User: The target is a PTS EIIB type-2 domain-containing protein, possibly just one domain of it: MKIACVCAMGLGSSLILRMTVETALKQLHMKDVEVEVVDTSTARGSQADIIVSSHSFCEQLSDMGVAMIEVVNYTDANYIKEQLQKILFAQ
The starting binder is this nanobody: QVQLVESGGGLVQPGGRLRLSCAASGFNIRFGDMQWYRQSPGTERELVAAIKAASTSTDYGDSVKGRFTISRDNAKTTVYLEMNSLKPEDTATYYCSAEIMGVQYWGRGTQVTVSS

Co-folded model of the target and the binder:
Amino acid sequence: MKIACVCAMGLGSSLILRMTVETALKQLHMKDVEVEVVDTSTARGSQADIIVSSHSFCEQLSDMGVAMIEVVNYTDANYIKEQLQKILFAQ
Amino acid sequence: QVQLVESGGGLVQPGGRLRLSCAASGFNIRFGDMQWYRQSPGTERELVAAIKAASTSTDYGDSVKGRFTISRDNAKTTVYLEMNSLKPEDTATYYCSAEIMGVQYWGRGTQVTVSS
């Protein structure tokens, strides 16, 4: 499984978002999950299963047909855990 | 709630074929690590086949390699085990399993009996 953290040009906020995603994954006991930080053009070629990003980037990538986690607070690991649970247990 | 319901077991002669089905509900089957296990009386449950979450990557127990094929149909929310060239030693209860967020879920099992 691959999760893409999409940020503008791989700036410092991308590292914070990746750390938050990795924290959420650890607390959920999820294994074999690749987490990468990419820009929007790289995200389209990344074959990610889940995209984690801001509203504007998620909207920009909405045509990919990929599950999206839209984040406002890049340090909110509990929110990301909730969204991952919704995606994985969606019917 | 996660539910796994196996079907397709039965009595078959050596060299025969069966296809087991596992109907899954209560989770997104695309993101589950899906497995088939089997158990004979007096033995421990053993892994038969696995297909990884969000992937076509598969793995098989040595005794079934080349004879059994695991597959996943996300649209039908079903996992399959195609069993070919069946042998008496394949006689067991076969269980579907899903692993999601470090938690393993089990079906009730279906009996496969290979006998002449």
């Amino acid at each position: 499984m691959k999760i893409a953290c999409v940020c503008a040009m791989g700036l410092g906020s991308s590292l914070i978002l990746r750390m938050t995603v990795e924290t959420a994954l650890k607390q959920l006991h999820m294994k074999d999950v690749e987490v990468e930080v990419v820009d929007t053009s790289t995200a389209r070629g990344s074959q990610a299963d889940i995209i984690v990003s801001s509203h504007s980037f998620c909207e920009q990538l909405s045509d990919m047909g990929v599950a999206m986690i839209e984040v406002v607070n890049y340090t909110d690991a509990n929110y990301i855990k909730e969204q991952l649970q919704k995606i994985l247990f969606a019917q | 709630q996660v539910q796994l319901v196996e079907s397709g077991g039965g009595l078959v002669q050596p060299g025969g074929r069966l296809r087991l089905s596992c109907a899954a509900s209560g989770f997104n089957i695309r993101f589950g690590d899906m497995q088939w296990y089997r158990q004979s009386p007096g033995t421990e449950r053993e892994l038969v086949a696995a297909i990884k979450a969000a992937s076509t990557s598969t793995d098989y127990g040595d005794s079934v390699k080349g004879r059994f094929t695991i597959s996943r149909d996300n649209a039908k929310t079903t996992v399959y085990l195609e069993m070919n060239s069946l042998k008496p030693e394949d006689t067991a209860t076969y269980y579907c399993s899903a692993e999601i967020m470090g938690v393993q879920y089990w079906g009730r099992g279906t009996q496969v009996t290979v006998s002449s």
Where do they meet?

Advisor: The binder's CDR1 and CDR3 loops cover a largely hydrophobic target patch, including helix residues Leu28, Ile87, Leu88 and Phe89. CDR1 also reaches target Met1 and Asp49, while CDR2 meets target Met1 and Asp32. Numbering is sequential along each chain, not by an antibody scheme. All structures and outcomes here are computed predictions, untested by experiment. Each step alters the template, meaning the best design so far.

User: In CDR3, binder Tyr105 only grazes target Phe89. How does p.Tyr105Val change affinity?

Advisor: It is predicted to lower it sharply, so the template stays. The variant has no reliable bound arrangement. Such a faint contact hardly explains this; the tyrosine may support the loop's shape.

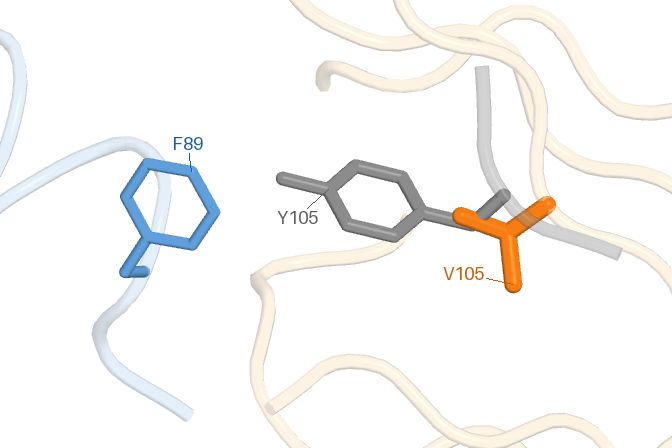
The p.Tyr105Val change beside target Phe89, with the old side chain gray, the new one orange and the target blue. Here and below, any dashes link polar atoms that lie close in one sampled model; the text goes by what most predictions agree on, which may be fewer bonds.

User: Binder Gly102, also in CDR3, brushes target Leu28 and His29. Is p.Gly102His beneficial, detrimental or neutral?

Advisor: Detrimental in the predictions, so glycine stays. The histidine rests against target His29 and hydrogen-bonds to its backbone, but those contacts may not repay the loss of glycine's flexibility.

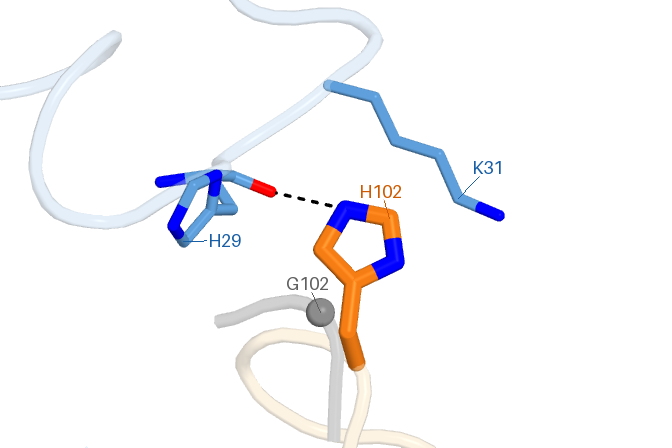
The p.Gly102His change with target His29 and Lys31.

User: In CDR1, binder Gly26 lightly touches target Phe89 and Gln91. Is p.Gly26Asp likely to gain or lose affinity?

Advisor: It is expected to lose affinity and is dropped. Aspartate keeps only a faint touch on Phe89, so it seems to add a charge without finding a partner.

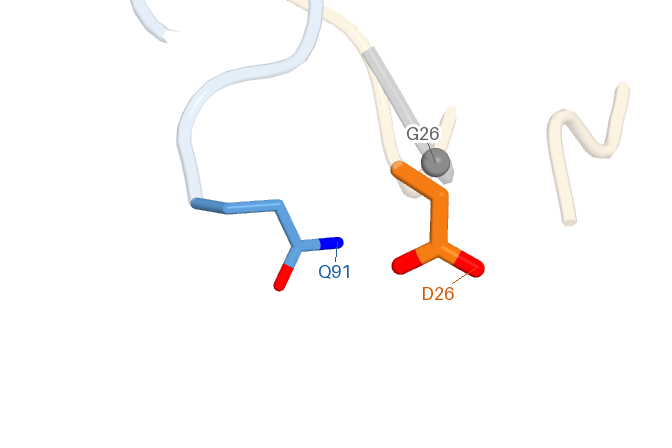
The p.Gly26Asp change with target Gln91.

User: Binder Phe31 in CDR1 nestles against target Met1, Asp49, Ile87 and Leu88. What does p.Phe31Lys do to affinity?

Advisor: Predicted affinity falls steeply, and phenylalanine stays. The variant cannot be placed on the target with confidence. Despite the nearby Asp49, this spot is mostly nonpolar and probably suits a ring far better than a buried charge.

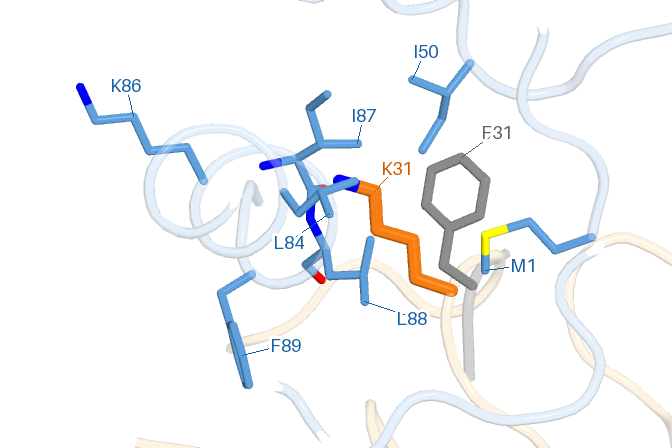
The p.Phe31Lys variant laid onto the template's pose, with target residues including Met1, Ile50, Ile87 and Leu88.

User: Binder Arg30 in CDR1 forms a salt bridge with target Asp49. Which label fits p.Arg30Ile: beneficial, detrimental or neutral?

Advisor: Detrimental, as modelled, so it is not kept. Isoleucine makes no lasting target contact. Binder Phe31 gains packing against target Ile50, apparently too little to replace the salt bridge.

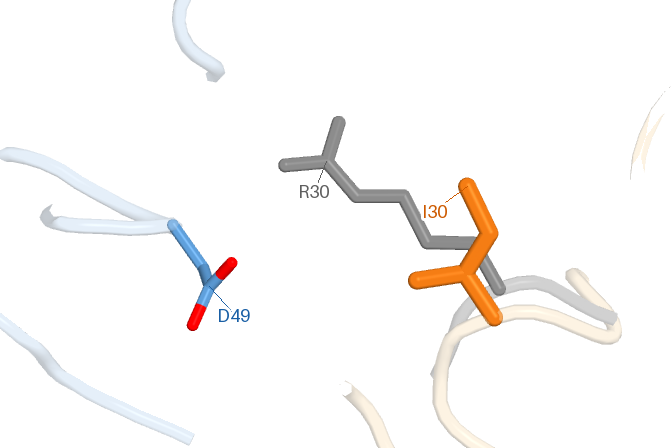
The p.Arg30Ile change with target Asp49.

User: Would p.Arg30Met, replacing that same salt-bridging arginine, gain or lose affinity?

Advisor: A loss is predicted, and the template stands. Methionine only skims target Asp49, and binder framework residue Val2 loses its packing against target Phe89. A long side chain seems insufficient without a polar group to engage the carboxylate.

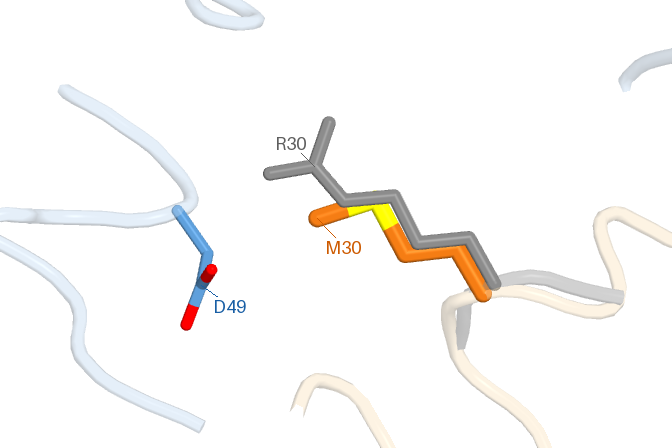
The p.Arg30Met change with target Asp49.

User: Binder Phe27 in CDR1 lies against target Phe89. How does p.Phe27Ile affect affinity?

Advisor: It lowers computed affinity and is set aside. Isoleucine merely brushes target Leu88, Phe89 and Ala90. Binder Asn28 gains a hydrogen bond to the backbone of target Ile87, and binder Tyr105 settles against Phe89, but the original contact between phenylalanines is probably worth more.

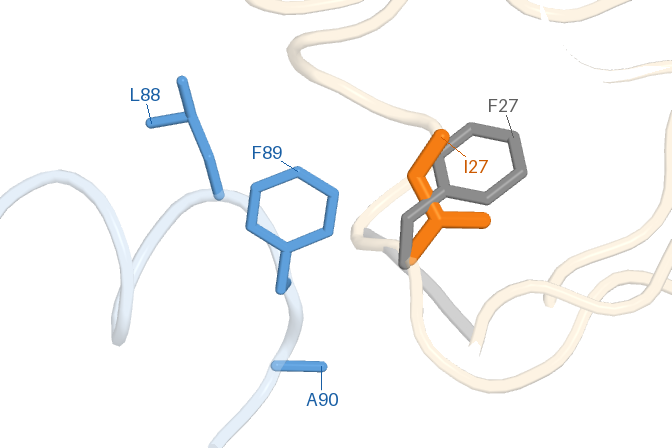
The p.Phe27Ile change with target Leu88, Phe89 and Ala90.

User: Binder Met101 in CDR3 sits among target Leu28, Met30, Leu84, Gln85, Leu88 and Phe89. How would you label p.Met101Leu?

Advisor: Detrimental by prediction, so methionine remains. Leucine loses Leu84 and Gln85 while holding the rest. Though also hydrophobic, its shorter, branched side chain probably cannot reach as far.

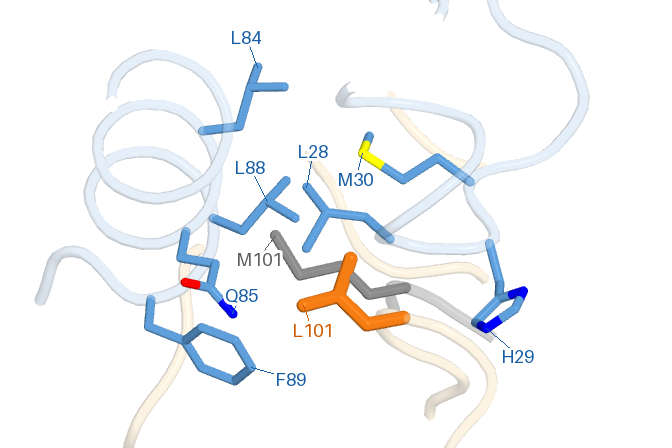
The p.Met101Leu change with target residues including Leu28, Leu84, Gln85 and Leu88.

User: Back at binder Gly26, just in reach of target Phe89 and Gln91, is p.Gly26Lys likely to gain or lose affinity?

Advisor: It is predicted to lose affinity and is discarded. Lysine touches the same residues faintly, and binder Phe27 gains a backbone hydrogen bond to target Gln91. Since both charges fare worse here, the loop may depend on glycine's backbone freedom.

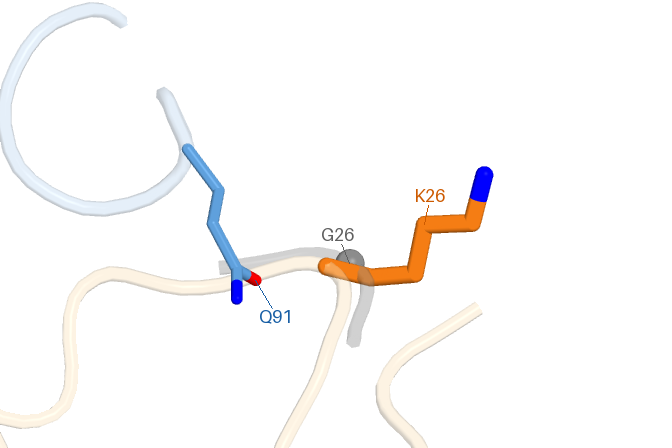
The p.Gly26Lys change with target Gln91.

User: Binder Arg30 still pairs with target Asp49. How does p.Arg30Tyr change affinity?

Advisor: It raises predicted affinity, and this variant becomes the template. Tyrosine both hydrogen-bonds to Asp49 and packs against it, a combination that may explain its advantage over arginine, isoleucine and methionine. Binder Phe31 also gains target Ile50, but that happens with p.Arg30Ile too, so it is not enough alone.

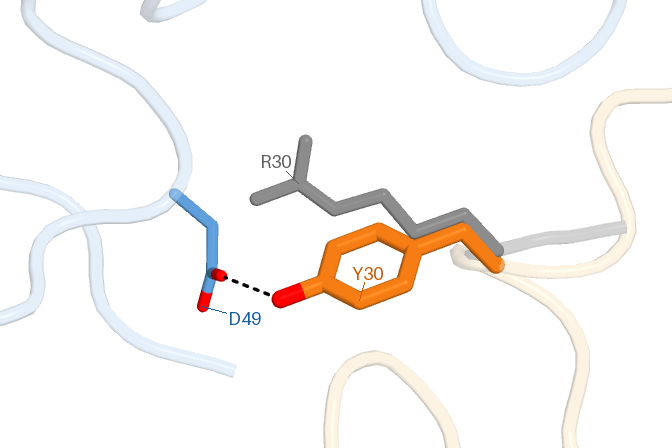
The p.Arg30Tyr change with target Asp49.

User: In CDR2, binder Ala54 rests on target Met1. Is p.Ala54Gly beneficial, detrimental or neutral?

Advisor: The prediction is detrimental, so the template keeps alanine. Glycine only grazes target Met1 and Asp49, suggesting that the methyl group provides useful packing in this design.

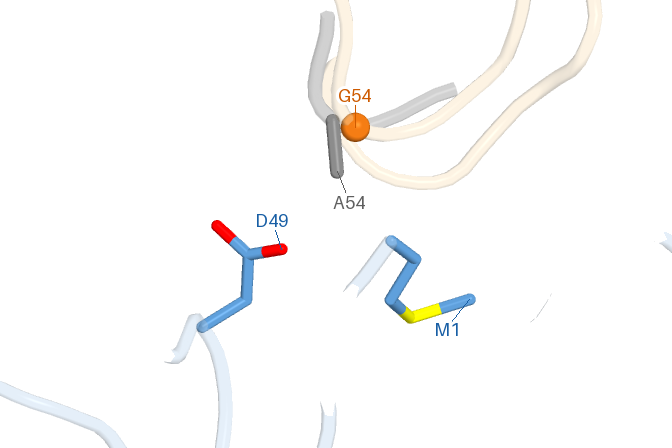
The p.Ala54Gly change with target Met1 and Asp49.

User: Binder Gly32 in CDR1 has no consistent target contact. Would p.Gly32Val gain or lose affinity?

Advisor: A gain is predicted, and Val32 joins Tyr30 in the template. Valine has no consistent target contact either. Binder Asp33 now lies near the like-charged target Asp32, while binder Val2 and Met101 lose packing against target Phe89 and Leu84, respectively. These contacts do not explain the gain; valine may stiffen or reshape the loop.

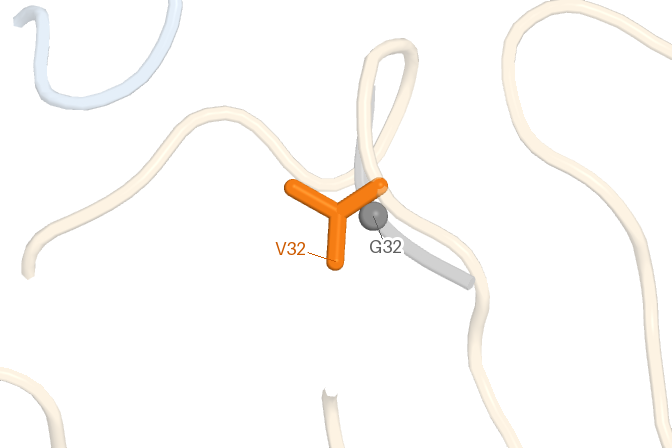
The p.Gly32Val change, with no target residue close enough to draw.

User: Binder Met101 now contacts target Leu28, Met30, Gln85 and Leu88. What does p.Met101Leu do to affinity on this template?

Advisor: It lowers modelled affinity again and is not adopted. Leucine contacts target Leu28, Met30, Leu88 and Phe89 but misses Gln85. That loss is common to both leucine steps, which supports the idea that methionine's reach matters.

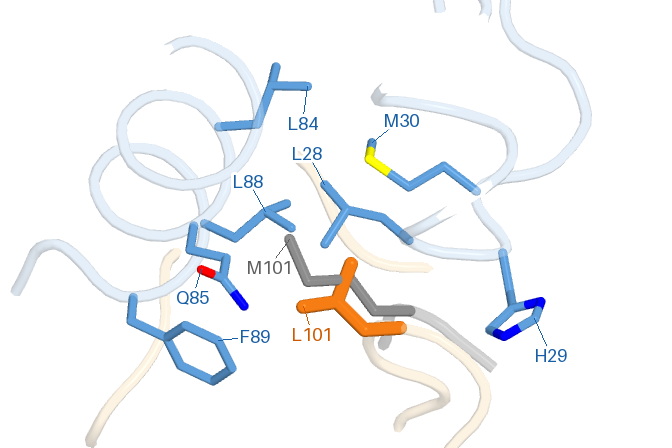
The p.Met101Leu change with target residues including Leu28, Met30, Gln85 and Phe89.

User: Binder Ile100 in CDR3 leans on target Phe89. Which label fits p.Ile100Pro?

Advisor: Strongly detrimental in the predictions, so isoleucine stays. No dependable complex emerges. Proline restricts the backbone and removes its amide hydrogen, which could distort CDR3 and displace the binder's neighbouring Met101.

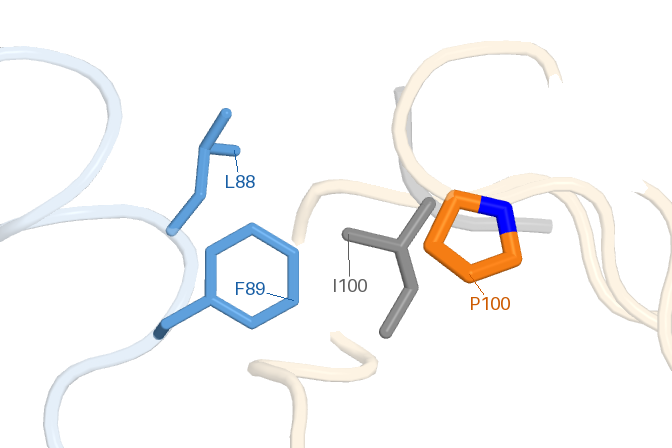
The p.Ile100Pro change with target Leu88 and Phe89.

User: Binder Ala54 now fits against both target Met1 and Asp49. Is p.Ala54Met likely to gain or lose affinity?

Advisor: A large loss is expected, leaving the template unchanged. The variant's position on the target is uncertain, so no new contacts can be assigned. There may be too little room for a long side chain.

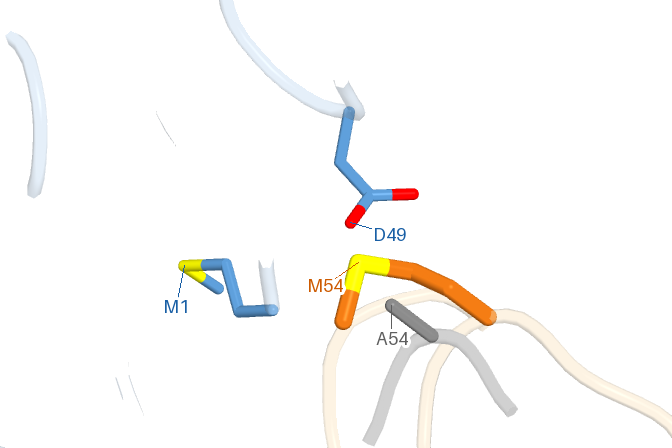
The p.Ala54Met change with target Met1 and Asp49.

User: With binder Ala54 still against target Met1 and Asp49, how does p.Ala54Gly change affinity on this template?

Advisor: It raises predicted affinity and is carried forward. Glycine only brushes Asp49, but binder Ala53 gains a backbone-to-backbone hydrogen bond with target Met1. Binder Phe31 and Met101 lose packing against target Leu88 and Met30, respectively. The only sequence difference from the earlier, unfavorable glycine step is binder Val32, which may position the loops so that removing the methyl lets the backbones meet.

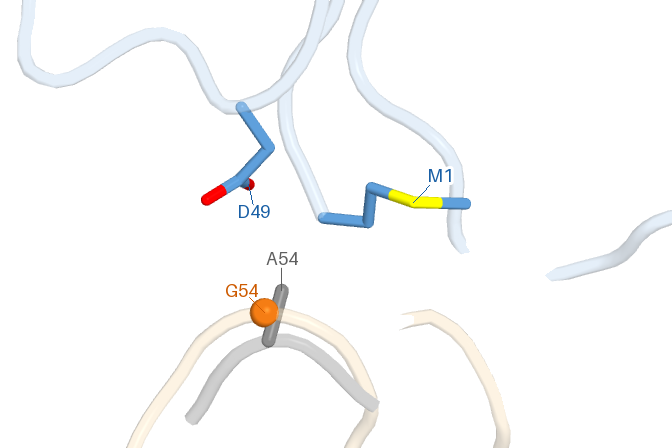
The p.Ala54Gly change with target Met1 and Asp49.

User: Which design is best overall?

Advisor: The one carrying p.Arg30Tyr/p.Gly32Val/p.Ala54Gly. It is predicted to be far better than the start, with a confidently modelled interface. Its sequence is: QVQLVESGGGLVQPGGRLRLSCAASGFNIYFVDMQWYRQSPGTERELVAAIKAGSTSTDYGDSVKGRFTISRDNAKTTVYLEMNSLKPEDTATYYCSAEIMGVQYWGRGTQVTVSS

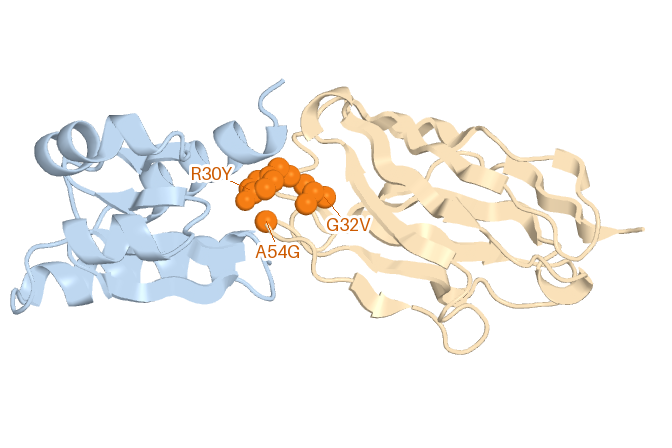
The whole final complex, target pale blue and binder pale orange, with side chains that differ from the start as orange spheres.

User: What does this target want from a binder?

Advisor: The predictions favor hydrophobic coverage at the centre. Binder Phe27 and Ile100 meet target Phe89, the aromatic binder Phe31 covers target Met1, Ile50 and Ile87, and the long, unbranched binder Met101 reaches target Leu28, Gln85, Leu88 and Phe89.

Around that core, they favor a binder residue 30 that both packs and hydrogen-bonds with target Asp49, as tyrosine does. Binder Lys52 keeps a salt bridge to target Asp32, though no step probes it. Backbone hydrogen bonds link binder Asn28, Ala53 and Gly102 to target Leu88, Met1 and His29, respectively. Loop shape also seems to matter: the binder does better with Gly26, Val32, Gly102 and Tyr105, and with Gly54 once Val32 is present.

On the binder, the predictions argue most strongly against lysine at 31, methionine at 54, proline at 100 and valine at 105. They also disfavor either charge at 26, isoleucine at 27, isoleucine or methionine at 30, leucine at 101 and histidine at 102, even where these add contacts.